Designing a nanobody against a bacterial MoaD/ThiS family protein

How can a nanobody grip a surface that mixes an exposed strand edge, a proline-bearing loop and the end of a helix? This site on a bacterial MoaD/ThiS family protein offers backbone groups that need hydrogen bonds, glutamates that favor positive partners, and nonpolar patches that call for a close fit.

Target sequence: MKVKVKLYATFSRYHPGTLAGTPFEVELPEGSTLRDLINHLEIPESEVKVCFINARIQDLDTRLNDGDEAGIFPPVGGG

Starting nanobody: QVQLQESGGGLVQAGGSLRLSCAASERLSSLKSMGWFRQAPGREREFLAQIKFEGGPKYYAESVKDRTTISRDNAKNTVYLEMNNLNADDTGIYFCAARPRSNRGRFPTYDYWGQGTQVTVSS

Folding the sequences together gives this model.
């Protein structure tokens, strides 16, 4: 299955091509969850503030479907 | 010490396809990931695709996702890049890159690079 991903703020450093802020496509095994996606991107789960799937906030255990658009946000940098 | 050798470049007609190969000097299972990049003269290097060998996820730049495929052949220690419907903007040097499993960083970095193979699209 294929999912479009956008990484926000400091998470752009996890982009596979090192291009900040650009969407990219991930091909994942069927049955993958948001948690699986985050782990494949090597983003620490503890750093994830909120995730969106198709503009709706979702838990990390939520299953992804082909054609989904995922947004992954870190905590806002609170110094 | 991973050595990478690209092949399959050359002159291609617009509308045609390319299939590049990147042979690694080690088993693919000893690598974390391999990726394909390209660079046109006077431009920054552009990401095209990445494959991670554990779990097998594949990543594609949005601009080429509809016409690009990355794949692997474990028996040949080789990763391929296929791209269809080529146009003049696809002209450039195509690079293969690899990240060994010994690189424990969290960010997608590449320790080893091939010398690149020229692809020229004629109109």
């Amino acid at each position: 299955m294929k999912v479009k991903v956008k990484l926000y703020a400091t998470f752009s450093r996890y982009h596979p091509g090192t291009l900040a802020g650009t969407p990219f496509e991930v091909e994942l095994p069927e049955g993958s969850t948001l948690r699986d996606l985050i782990n494949h991107l090597e983003i620490p789960e503890s750093e994830v503030k909120v995730c969106f799937i198709n503009a709706r906030i979702q838990d990390l255990d939520t299953r992804l479907n082909d054609g989904d658009e995922a947004g992954i946000f870190p905590p806002v940098g609170g110094g | 010490q991973v050595q990478l050798q690209e092949s399959g470049g050359g002159l291609v007609q617009a509308g045609g396809s390319l299939r590049l190969s990147c042979a690694a000097s080690e088993r693919l299972s000893s690598l974390k990931s391999m990726g394909w990049f390209r660079q046109a003269p006077g431009r920054e290097r552009e990401f095209l695709a990445q494959i991670k060998f554990e779990g097998g996820p594949k990543y594609y730049a949005e601009s080429v996702k509809d016409r690009t495929t990355i794949s692997r052949d474990n028996a040949k220690n080789t990763v391929y890049l296929e791209m269809n419907n080529l146009n003049a903007d696809d002209t450039g040097i195509y690079f293969c890159a690899a990240r060994p499993r010994s690189n424990r960083g969290r960010f997608p970095t590449y320790d080893y690079w091939g010398q690149g193979t020229q692809v020229t699209v004629s109109s």

All structures and outcomes here come from computation, and none from experiment. Numbering runs sequentially along each chain, with no antibody scheme. Each candidate makes replacements in the nanobody and is compared with the baseline, the best design so far, which changes only when a candidate improves on it.

1. What follows from G55V/P108L/Y110F? In the binder's CDR2 loop, Gly55 has no steady contact. In CDR3, Pro108 rests on target Tyr14 and Pro16, and Tyr110 hydrogen-bonds to that proline's backbone.

Prediction: Computed binding goes down. Val55 reaches target His40 and Leu108 meets His15 and Pro16, but Phe110 has no hydroxyl to offer. Binder Gln50 and Tyr59 also slip off target Pro16, and Arg106 loses a hydrogen bond, losses that may outweigh the added packing.

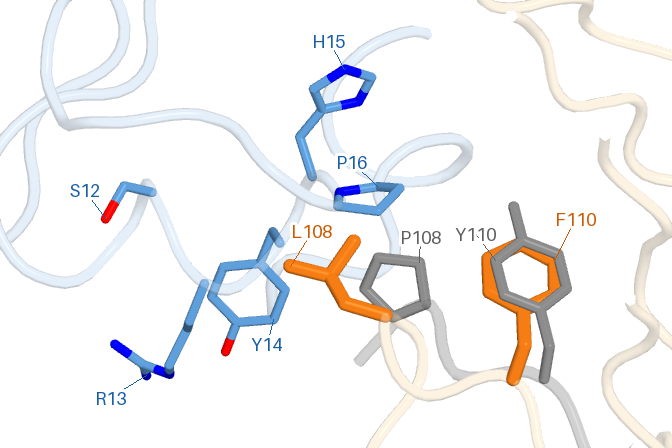
P108L and Y110F beside target Tyr14, His15 and Pro16, with old side chains gray, new ones orange and target residues blue. In every panel, a dashed line is a polar contact in that particular model; the discussion ignores those that don't recur across predictions.

2. How does Q50W/R99Y fare? Gln50 in CDR2 lies against target Pro16, while Arg99 in CDR3 forms a salt bridge with target Glu42.

Prediction: The candidate is far less likely to bind, by the model, which finds no reliable arrangement for the pair. Tyrosine cannot supply the lost positive charge, and tryptophan may crowd the target loop. Either could be responsible.

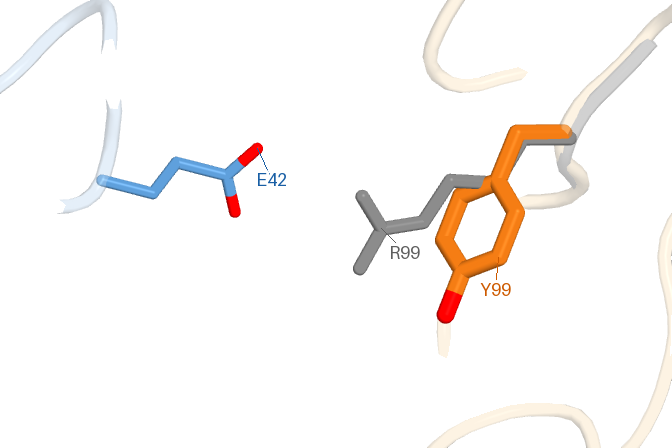
R99Y near target Glu42, overlaid on the baseline's pose.

3. What is the effect of Y59H/G105V? Tyr59 in CDR2 touches target Pro16, Phe24, Val26 and Leu41, and hydrogen-bonds to the backbone of His40. Gly105 in CDR3 only grazes target Glu42.

Prediction: Computed binding drops sharply, leaving no dependable complex. Histidine is probably too short and polar to do both of tyrosine's jobs, though valine could also restrict a bend that glycine allows.

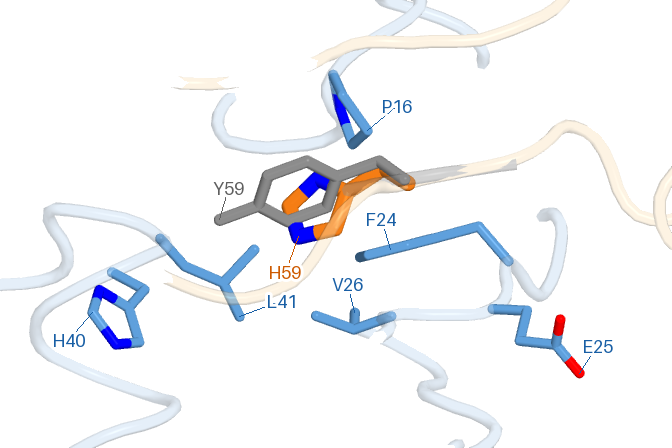
Y59H among target Pro16, Phe24, Val26, His40 and Leu41, overlaid on the baseline's pose.

4. Where does P57Q/Y110I lead? Pro57 in CDR2 sits against target His40, and Tyr110 bonds to the backbone of target Pro16.

Prediction: This nanobody is predicted to bind much more weakly, and its placement is uncertain. Glutamine puts a flexible polar chain at a packing position, while isoleucine removes both a ring and a hydrogen bond. Their effects cannot be separated.

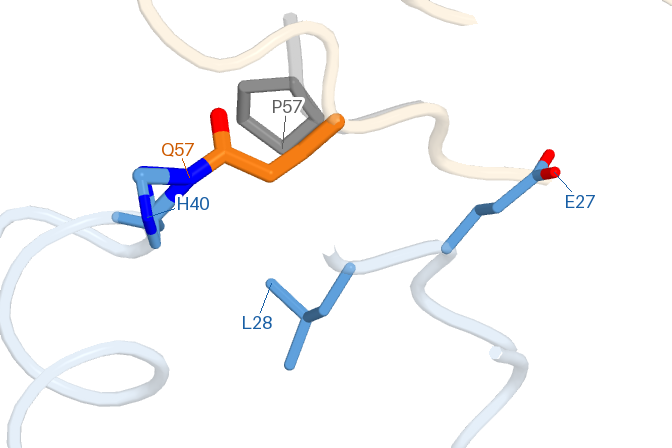
P57Q beside target Glu27, Leu28 and His40.

5. What about R106P/F107L/P108S, three neighbors in CDR3? Arg106 bonds to the backbone of target Glu42 and touches Pro44. Phe107 lies on target Arg13 and Tyr14, and Pro108 on Tyr14 and Pro16.

Prediction: Computed binding goes up, making this the baseline. Leu107 settles against target Pro16, Leu41 and Glu42, Ser108 stays on Pro16, and Pro106 brushes Arg13 and Glu42. The reshaped loop may fit well enough to offset several losses, including the salt bridge from binder Lys32 to target Glu42.

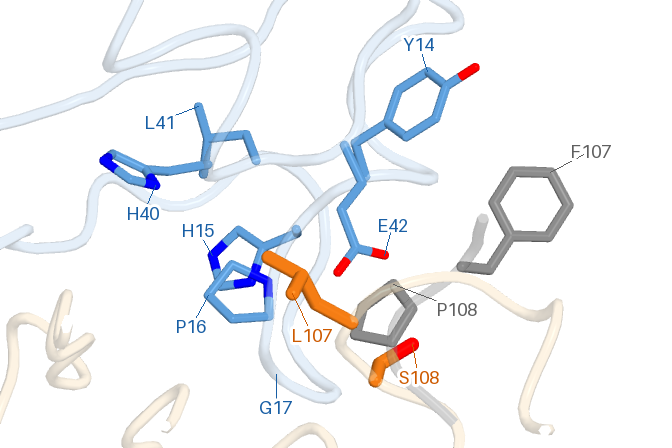
F107L and P108S near target Tyr14, Pro16, Leu41 and Glu42, with the old binder overlaid on the new pose.

6. How does G55T/P57S change matters? In this baseline, Gly55 grazes target Pro29 and Pro57 still leans on target His40.

Prediction: By the model, binding becomes far less likely, with no trustworthy pose. Serine offers little nonpolar surface to the histidine ring, and threonine may strain the CDR2 turn.

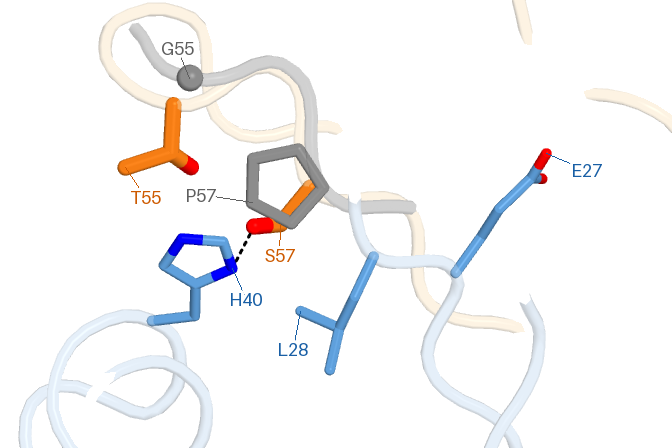
G55T and P57S near target Glu27, Leu28 and His40.

7. What happens with L107V/S108D/Y110A? Leu107 contacts target Pro16, Leu41 and Glu42, and Ser108 touches Pro16. Tyr110 now has no steady partner.

Prediction: Computed binding falls steeply, and no convincing complex forms. Valine shortens the reach toward the target, aspartate may bury a charge against its loop, and alanine could remove internal support for CDR3.

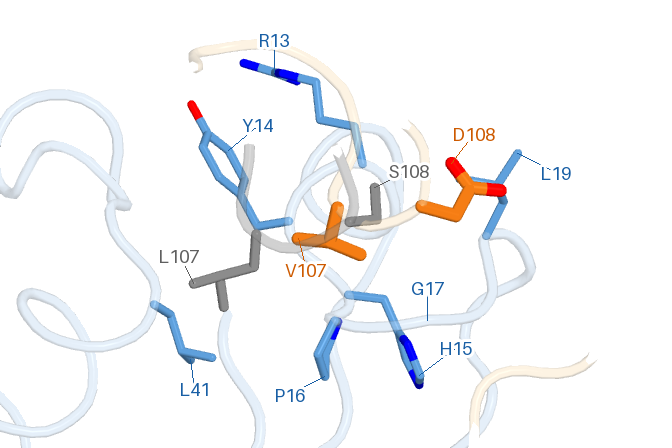
L107V and S108D near target Tyr14, Pro16, Gly17 and Leu41.

8. What do the two threonines of P57T/S108T do? Pro57 contacts target His40, and Ser108 contacts target Pro16.

Prediction: The candidate is expected to bind much more weakly, with no reliable docking. Threonine may be too polar at 57, or its extra methyl may be awkward at 108.

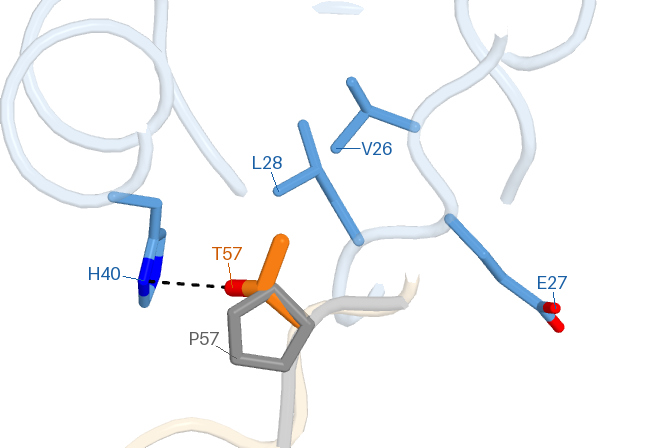
P57T beside target Val26, Glu27, Leu28 and His40.

9. How does L107I/Y110S compare? Leu107 fills the space by target Pro16, Leu41 and Glu42, whereas Tyr110 makes no lasting contact.

Prediction: It is far less likely to bind, by the model. Neither new residue holds the target, although binder Lys32 regains target Glu42 and framework Phe37 reaches target Gly17. Isoleucine branches nearer the backbone than leucine and may fit poorly, but losing the ring at 110 could also unsettle the loop.

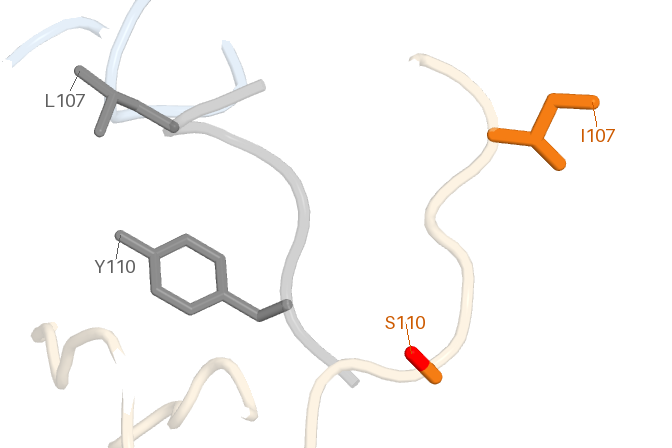
L107I and Y110S, with the old binder overlaid on the new pose and no target residue near enough to draw.

10. What comes of P57S/P106W/S108M? Pro57 rests on target His40, Pro106 skims target Arg13 and Glu42, and Ser108 meets target Pro16.

Prediction: A large fall in computed binding leaves the pose unresolved. Two bulkier side chains may overfill the space around CDR3, while serine again thins the packing at 57.

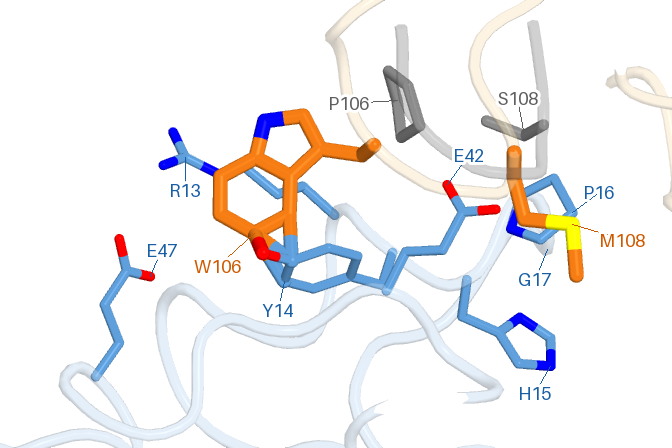
P106W and S108M near target Arg13, Tyr14, Pro16 and Glu42.

11. And P57S/S108T, which alters the binder's contacts with target His40 and Pro16, respectively?

Prediction: Again the nanobody is predicted to bind much more weakly, without a credible pose. Every candidate so far with a polar residue at 57 has fared badly, suggesting a need for nonpolar surface, though each carries another replacement too.

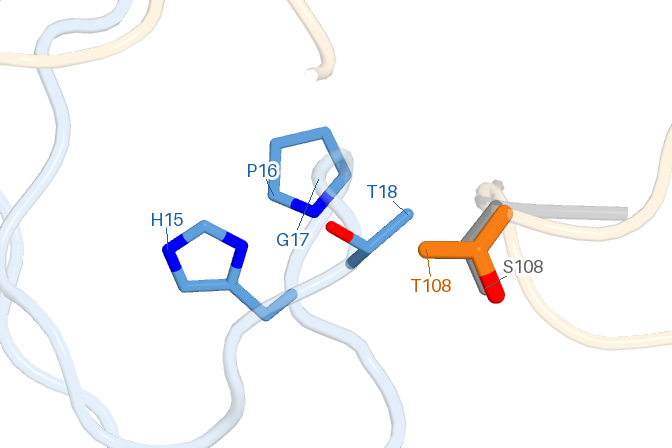
S108T beside target His15, Pro16, Gly17 and Thr18.

12. What does S30N/P57I bring? Ser30 in CDR1 has no steady contact, and Pro57 lies on target His40.

Prediction: This candidate is predicted to bind more tightly and becomes the baseline. Ile57 keeps target His40 and adds Leu28 and Pro29, while binder Lys52 gains packing against target Glu42. Asn30 stays clear of the target, so the larger nonpolar side chain at 57 is the likelier cause, although it is not tested alone.

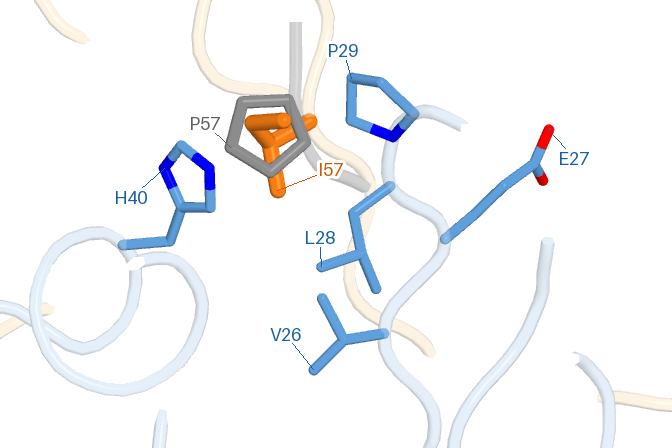
P57I beside target Leu28, Pro29 and His40.

13. What results from L107F/S108P/Y110F? Leu107 touches target Pro16, Leu41 and Glu42, Ser108 now touches Pro16 and Gly17, and Tyr110 just brushes Pro16.

Prediction: Computed binding goes down. Phe107 turns to target Arg13, Pro108 covers Tyr14, His15 and Pro16, and Phe110 remains marginal. Binder Lys32 recovers its salt bridge and Tyr59 regains target Phe24, but these may not repay the loss of leucine's contacts.

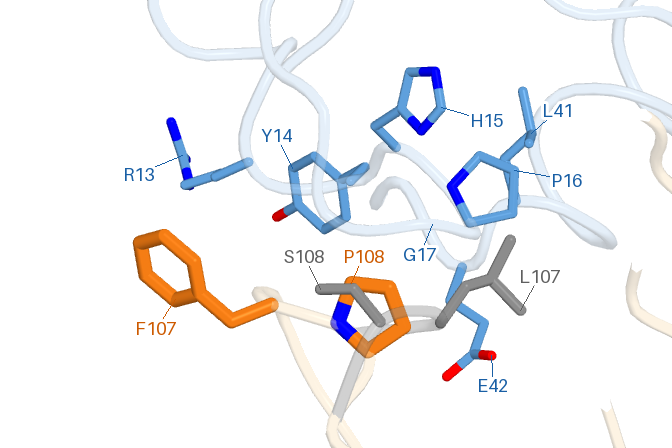
L107F and S108P near target Arg13, Tyr14, Pro16 and Leu41.

14. How does G56N/L107F/S108P behave? Gly56 in CDR2 has no steady contact, while Leu107 and Ser108 hold the same target residues around Pro16, and Tyr110 is retained.

Prediction: Computed binding is about unchanged, so the baseline stays. Phe107 lies on target Arg13 and Tyr14, Pro108 on Tyr14, and Asn56 grazes Glu27. Binder Tyr110 recovers its hydrogen bond to target Pro16, which the previous candidate cannot make. This loop arrangement may depend on that hydroxyl, though Asn56 could contribute.

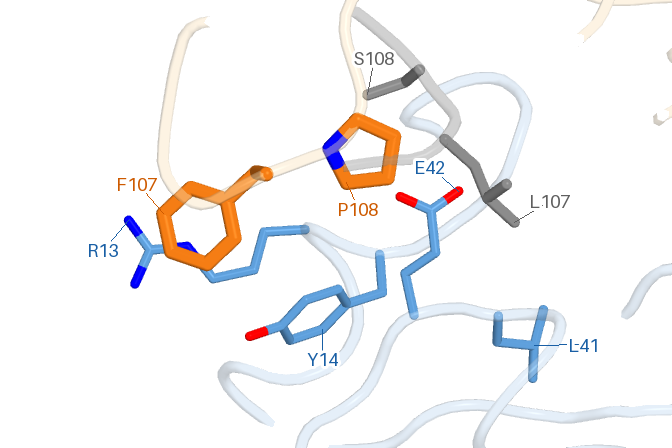
L107F and S108P near target Arg13, Tyr14, Leu41 and Glu42, with the old binder overlaid on the new pose.

15. What is expected of Y59R/R99S/L107F? Tyr59 contacts target Pro16, Val26 and Leu41 and bonds to the His40 backbone. Arg99 pairs with target Glu42, and Leu107 meets Pro16, Leu41 and Glu42.

Prediction: The model makes binding far less likely and offers no firm pose. Phe107 is tolerated in other designs, so suspicion falls on placing a charge in the nonpolar site at 59 and removing the salt bridge at 99.

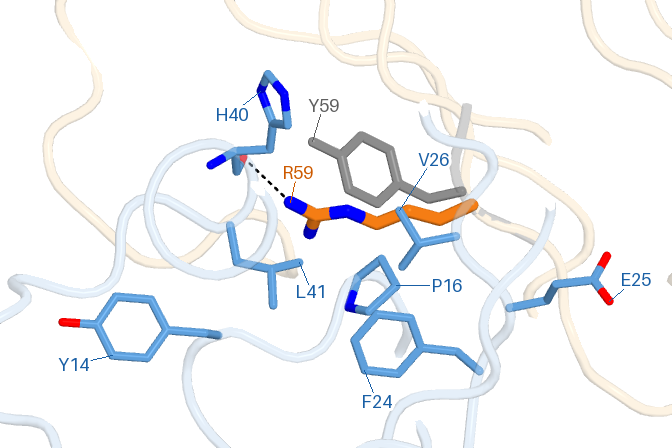
Y59R among target Pro16, Phe24, Val26, His40 and Leu41.

16. How does R104P/Y110F turn out? Arg104 in CDR3 has no steady contact, and Tyr110 only brushes target Pro16.

Prediction: Computed binding goes up, and both replacements are kept. Pro104 grazes target Glu42 and Phe110 grazes Pro16. Binder Gln50 gains a hydrogen bond to the target's Pro16 backbone, and framework Phe37 and Phe47 reach target Gly17 and His15, while Ser108 leaves Pro16. Proline may stiffen CDR3, and the hydroxyl at 110 has no target bond to lose here, but direct contacts alone do not explain the gain.

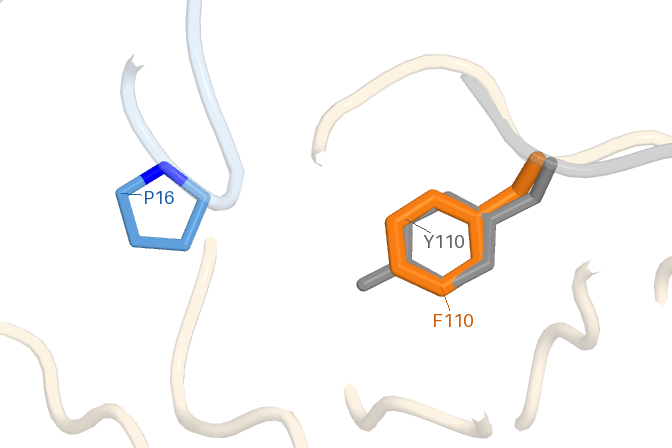
Y110F beside target Pro16.

The best design overall carries S30N/P57I/R104P/R106P/F107L/P108S/Y110F and is predicted to bind much more tightly than the starting nanobody.

Final sequence: QVQLQESGGGLVQAGGSLRLSCAASERLSNLKSMGWFRQAPGREREFLAQIKFEGGIKYYAESVKDRTTISRDNAKNTVYLEMNNLNADDTGIYFCAARPRSNPGPLSTFDYWGQGTQVTVSS

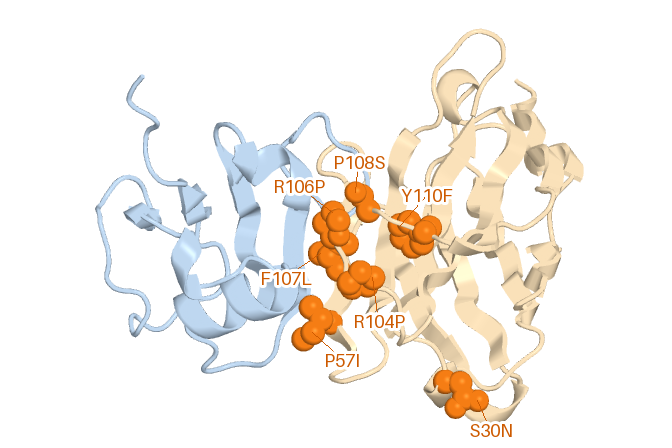
The final complex, with the target pale blue, the binder pale orange and side chains that differ from the start as orange spheres.

What does this target want? The predictions favor a binder that pairs with its strand edge, as the backbones of Lys58 and Tyr60 do with target Glu27 and Glu25. Complementary charges surround this pairing: binder Glu62 with target Lys4, Lys65 with Glu25, and both Lys52 and Arg99 with Glu42.

For packing, they favor tyrosine at binder position 59, covering target Pro16, Val26 and Leu41 while bonding to His40, and a nonpolar isoleucine at 57, spanning target Leu28, Pro29 and His40. Binder Phe37, Phe47 and Gln50 hold the target loop from His15 to Gly17. In CDR3, the favored combination is leucine at 107, a small serine at 108, prolines at 104 and 106, and an aromatic ring at 110, whose hydroxyl seems useful mainly alongside Phe107 and Pro108.

The predictions argue against polar residues at 57, replacing Tyr59 or Arg99, valine or isoleucine at 107, bulk, branching or negative charge at 108, and losing the ring at 110. Because every candidate combines replacements, these preferences are inferences about individual positions.